# Reading the interface between a minibinder and a DUF4276 protein

Let's begin with the surface the binder covers. Our target is a bacterial DUF4276 family protein, and the site is a helix with a loop on either side. The helix offers a tyrosine among polar and charged side chains, while each loop adds some hydrophobic surface.

Here is the target: MIIGILAESDNDSEPIKEIVNTILKPHISTIRFITYESGTGIFNDMLKASKLFFNAEPSCDIALYLNDLDNQPERCRKIRKWATTYCSKNPSKIIIVGCPDPTFEQWFINEENSIKKVLNLNSSNPLPYTGLHPKSRLENMIYKNTDITISKKNAYIDIAKNLNMSLLIKKDKSFKRFYDDLMKGFDSFKRSN

And here is the starting minibinder, 63 residues long: SSKMFPKLLVNAAESSNPAKYYPEIAKEVPEFLKTATKDDIRFLVETMKLVAKAAEKAAKNKQ

The binder's helix 1 lies along target Tyr143, Lys144 and Ile148. Its helix 3 covers target Glu139 and Asn140 and reaches the loop carrying Tyr129, Leu132 and His133.

All the structures and binding effects we discuss are computed, with none measured in a laboratory. We compare each mutant with the parent, meaning the best design so far.

## 1. Leu50Ile

We start in helix 3 with Leu50Ile, which comes out behind in the prediction. Leucine rests against target Tyr129 and Leu132, while isoleucine keeps only Tyr129. The two are the same size, so branching nearer the backbone probably fits this loop less well.

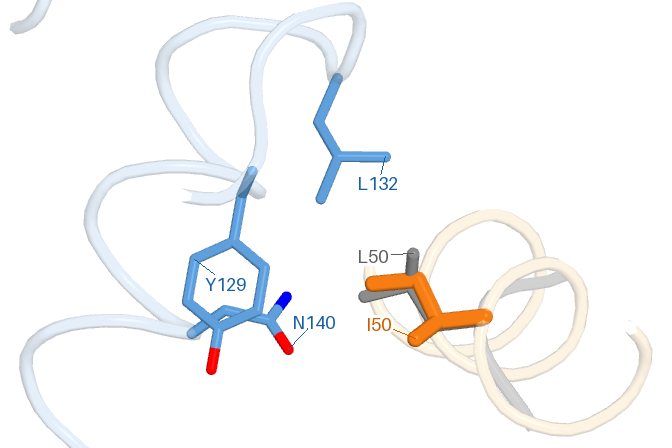
Leu50Ile, with the old side chain gray, the new one orange, and target Tyr129, Leu132 and Asn140 blue. Dashes in these pictures mark polar contacts in a single prediction; some don't hold up in repeat predictions, and the text doesn't count them.

## 2. Thr47His

Thr47His, a turn away, is expected to reduce affinity. Both side chains hydrogen-bond to target Asn140, but contacts shift elsewhere: binder Asn11 gains a bond to target Lys144, while binder Lys7 loses its bonds to the target backbone. The bulkier ring may nudge the whole binder.

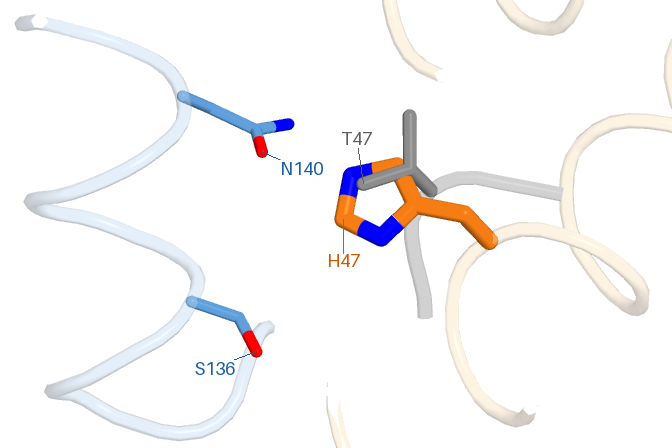
Thr47His beside target Ser136 and Asn140.

## 3. Arg42Thr

With Arg42Thr, also in helix 3, the mutant falls far behind in the prediction. The parent's arginine lies against target His133, which threonine may be too short to reach. The mutant cannot be placed reliably, so we have no new contacts to read.

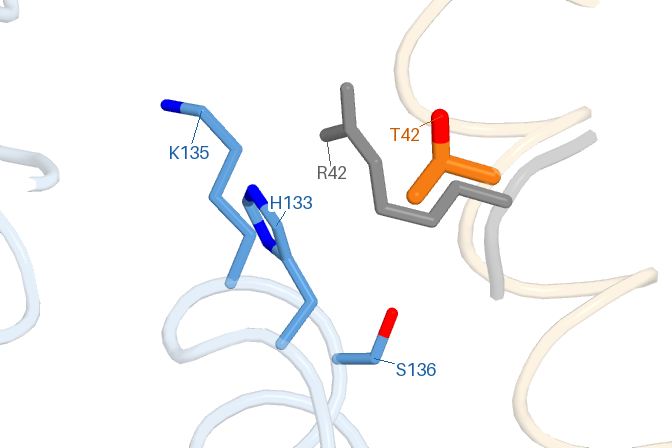
Arg42Thr with target His133, Lys135 and Ser136.

## 4. Leu50Lys

Leu50Lys is expected to reduce affinity sharply, and its position on the target is uncertain. Leucine offers target Tyr129 and Leu132 a compact hydrocarbon surface, and a flexible, charged lysine is plausibly a poor substitute.

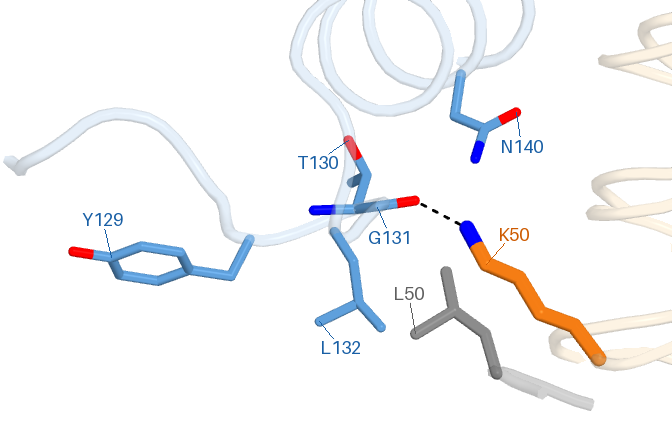
Leu50Lys near target Asn140 and the loop from Tyr129 to Leu132.

## 5. Arg42Glu

The prediction puts Arg42Glu far behind. No dependable arrangement replaces the one where arginine meets target His133. Since neutral threonine also suffers, the common cause may be losing arginine's reach, its positive charge, or both.

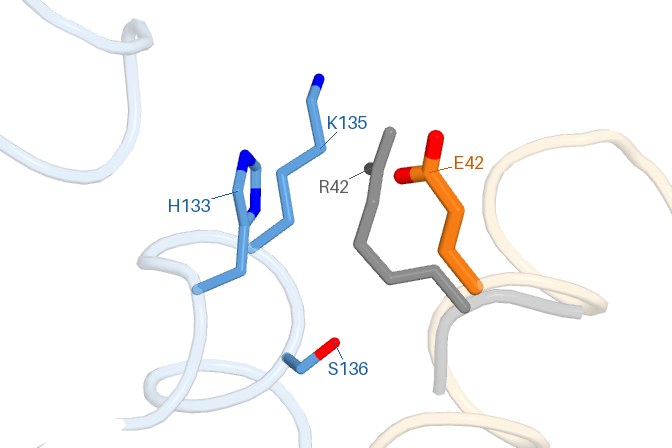
Arg42Glu alongside target His133, Lys135 and Ser136.

## 6. Glu46Ile

Next in helix 3 is Glu46Ile, and the expected loss of affinity is large. Glutamate nestles among target Leu132, His133 and Ser136, hydrogen-bonding to Ser136 and the His133 backbone. Isoleucine's side chain cannot make those bonds, which may be why this mutant finds no convincing placement.

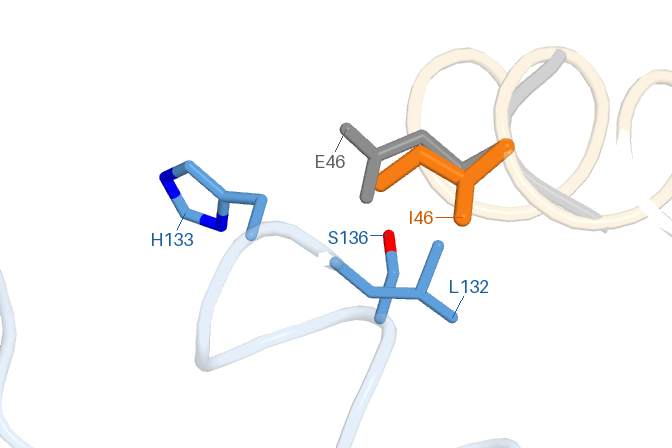
Glu46Ile laid onto the parent's pose, with target Leu132, His133 and Ser136.

## 7. Lys7Glu

Over in helix 1, Lys7Glu comes out far behind in the prediction. Lysine hydrogen-bonds to the backbone of target Tyr143 and Thr146, whereas glutamate only grazes Tyr143 and Ile148. Backbone carbonyls pair with hydrogen-bond donors, so a carboxylate is likely a poor partner here.

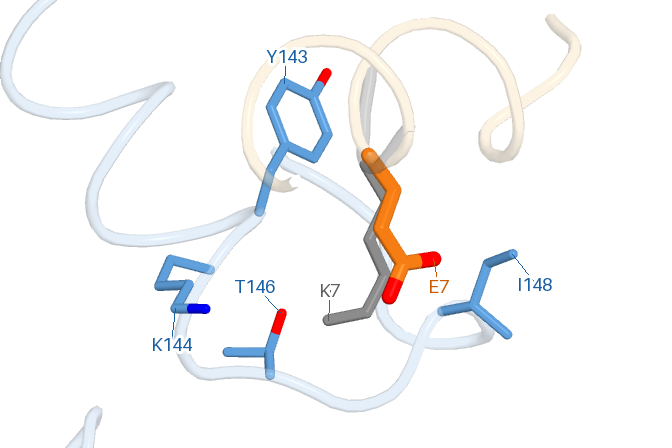
Lys7Glu among target Tyr143, Lys144, Thr146 and Ile148.

## 8. Pro6Leu

Next door, Pro6Leu is expected to reduce affinity greatly. Proline sits against target Tyr143, and with leucine the binding mode is unresolved. Leucine could also lie against an aromatic ring, so the contacts don't explain this loss.

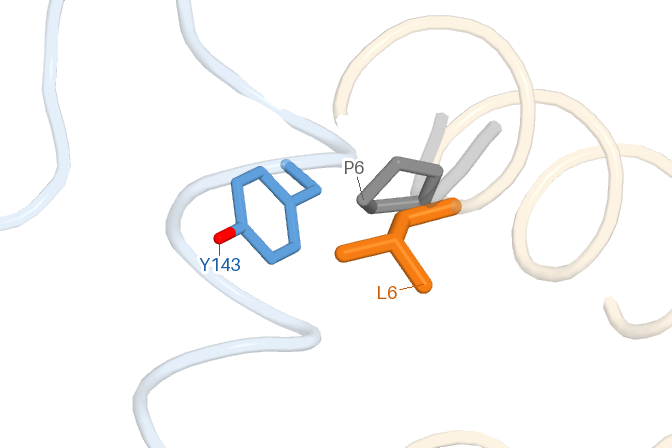
Pro6Leu next to target Tyr143.

## 9. Leu50Ala

Back in helix 3, Leu50Ala lands far behind in the prediction, without a trustworthy placement. Alanine is probably too small to reach target Tyr129 and Leu132 as leucine does. Taken with isoleucine and lysine, it suggests that size, shape and hydrophobicity all count. Our parent is still the starting design.

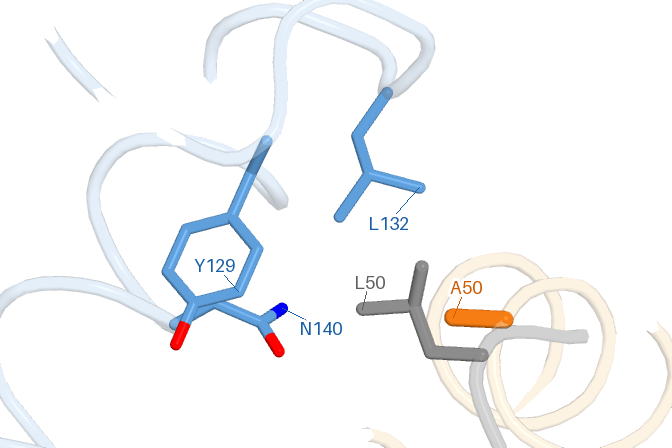
Leu50Ala with target Tyr129, Leu132 and Asn140.

## 10. Lys3Glu

Lys3Glu, early in helix 1, comes out ahead in the prediction. Lysine merely brushes target Ile148 and Ser151, while glutamate settles against Ser151 and hydrogen-bonds to Tyr143.

Binder Lys7 adjusts too. It trades its bond to the target's Tyr143 backbone for packing against that residue, and gains bonds to the Thr146 side chain and Asp147 backbone. The benefit may come from this whole neighborhood fitting better. We carry Glu3 forward in the new parent.

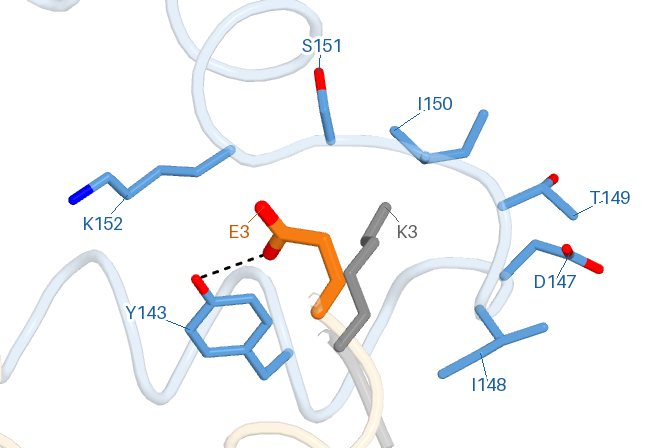
Lys3Glu with target Tyr143 and the stretch from Asp147 to Lys152.

## 11. Val10Ile

Further along helix 1, Val10Ile brings a steep drop in expected affinity. Valine is tucked among target Asn140, Tyr143 and Lys144. Isoleucine adds just one carbon, yet the mutant has no clear seat on the target, suggesting that this space is already full.

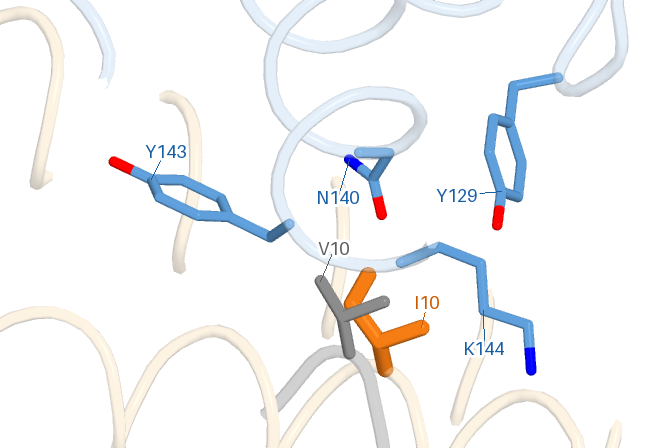
Val10Ile amid target Tyr129, Asn140, Tyr143 and Lys144.

## 12. Thr47Glu

Thr47Glu trails the parent in the prediction. The hydrogen bond to target Asn140 survives and some contacts appear elsewhere, but binder Glu46 loses hold of target Leu132 and the His133 backbone. As with histidine, a larger residue seems to keep the local bond while unsettling others.

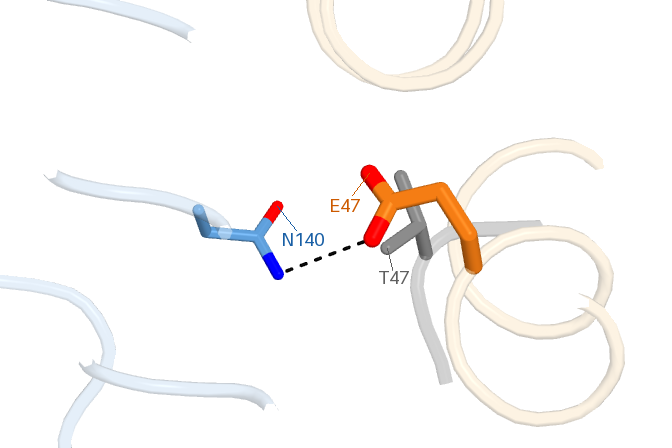
Thr47Glu beside target Asn140.

## 13. Lys7Ile

Lys7Ile is expected to reduce affinity. Isoleucine still touches target Tyr143, but gives up lysine's contact with Ile148 and its hydrogen bonds to Thr146 and Asp147. Both replacements at this position point toward a preference for a long, positively charged donor.

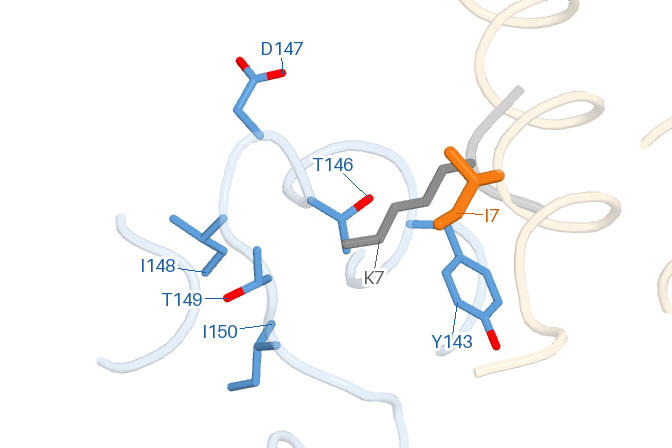
Lys7Ile with target Tyr143 and the loop from Thr146 to Ile150.

## 14. Pro6Lys

Pro6Lys is expected to enhance affinity. Lysine keeps proline's contact with target Tyr143 and adds a salt bridge to Glu139, while binder Phe43 gains contact with target Ser136 and Asn140.

There are possible costs: the new charge sits near target Lys152, and binder Lys7 loses its bond to the target's Thr146 side chain. The gains apparently outweigh them, and this mutant becomes the parent.

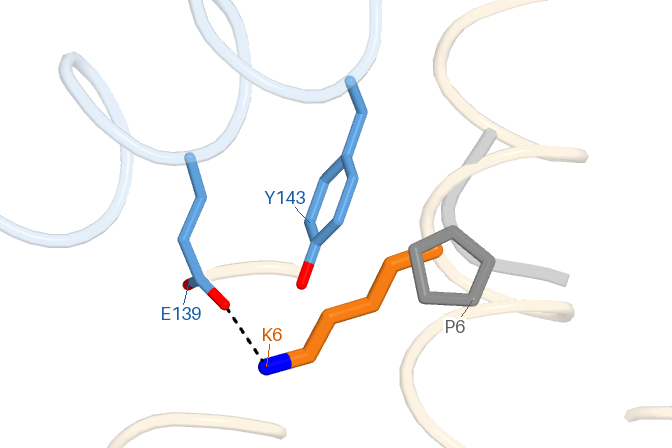
Pro6Lys with target Glu139 and Tyr143.

## 15. Lys6Asn

At the same position, Lys6Asn comes out far behind in the prediction. The shorter, neutral asparagine still meets target Tyr143 but loses Glu139 altogether. That supports the salt bridge as a source of lysine's advantage, and we keep Lys6.

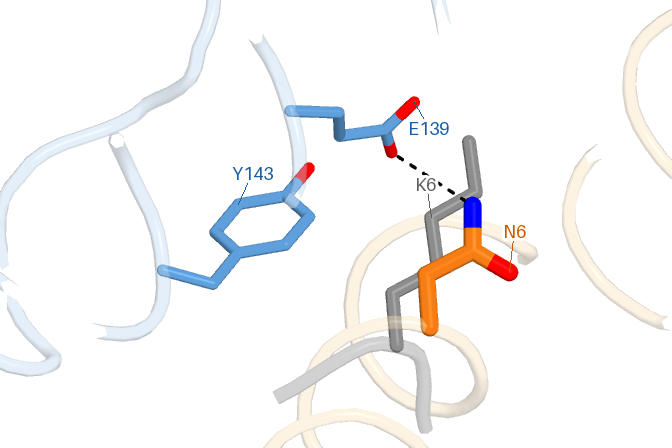
Lys6Asn beside target Glu139 and Tyr143.

## What this target asks of a binder

The best design carries Lys3Glu and Pro6Lys. It comes out far ahead of the start in the prediction, with a confidently modelled interface.

Here is its sequence: SSEMFKKLLVNAAESSNPAKYYPEIAKEVPEFLKTATKDDIRFLVETMKLVAKAAEKAAKNKQ

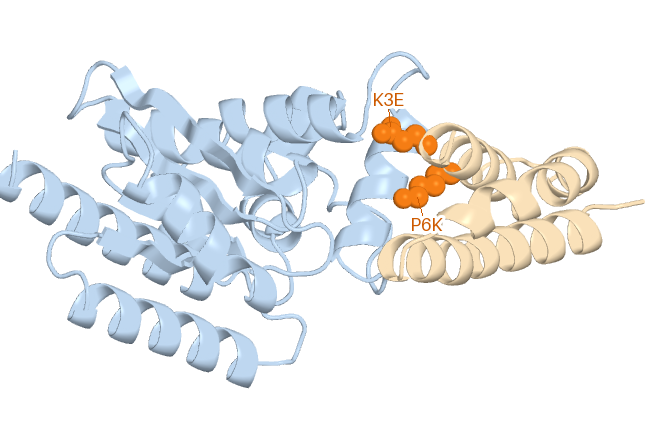
The final complex, with the target pale blue, the binder pale orange, and the side chains from Lys3Glu and Pro6Lys as orange spheres.

So what do the predictions favor? On the binder's helix 1, they favor side chains gathered around target Tyr143. Glutamate suits position 3, where in the final model it touches that tyrosine and hydrogen-bonds to the target's Lys152 backbone. Lysine at 6 pairs with target Glu139, lysine at 7 stretches toward Ile148, and a compact valine fits at 10.

On helix 3, they favor arginine at 42 against target His133, and a hydrogen-bonding glutamate at 46 for His133 and Ser136. A small polar threonine at 47 serves target Asn140, and leucine at 50 covers Tyr129. Binder Met4, Glu14, Asp39 and Phe43 also make contact, but no mutant tests them.

The predictions disfavor extra bulk at 10 or 47, a hydrophobic replacement at 46, leucine or asparagine at 6, and giving up the long basic side chains at 7 and 42. At 50, even leucine's isomer falls behind. The predicted gains come where an edit keeps the main interface intact and reaches an additional polar partner on the target.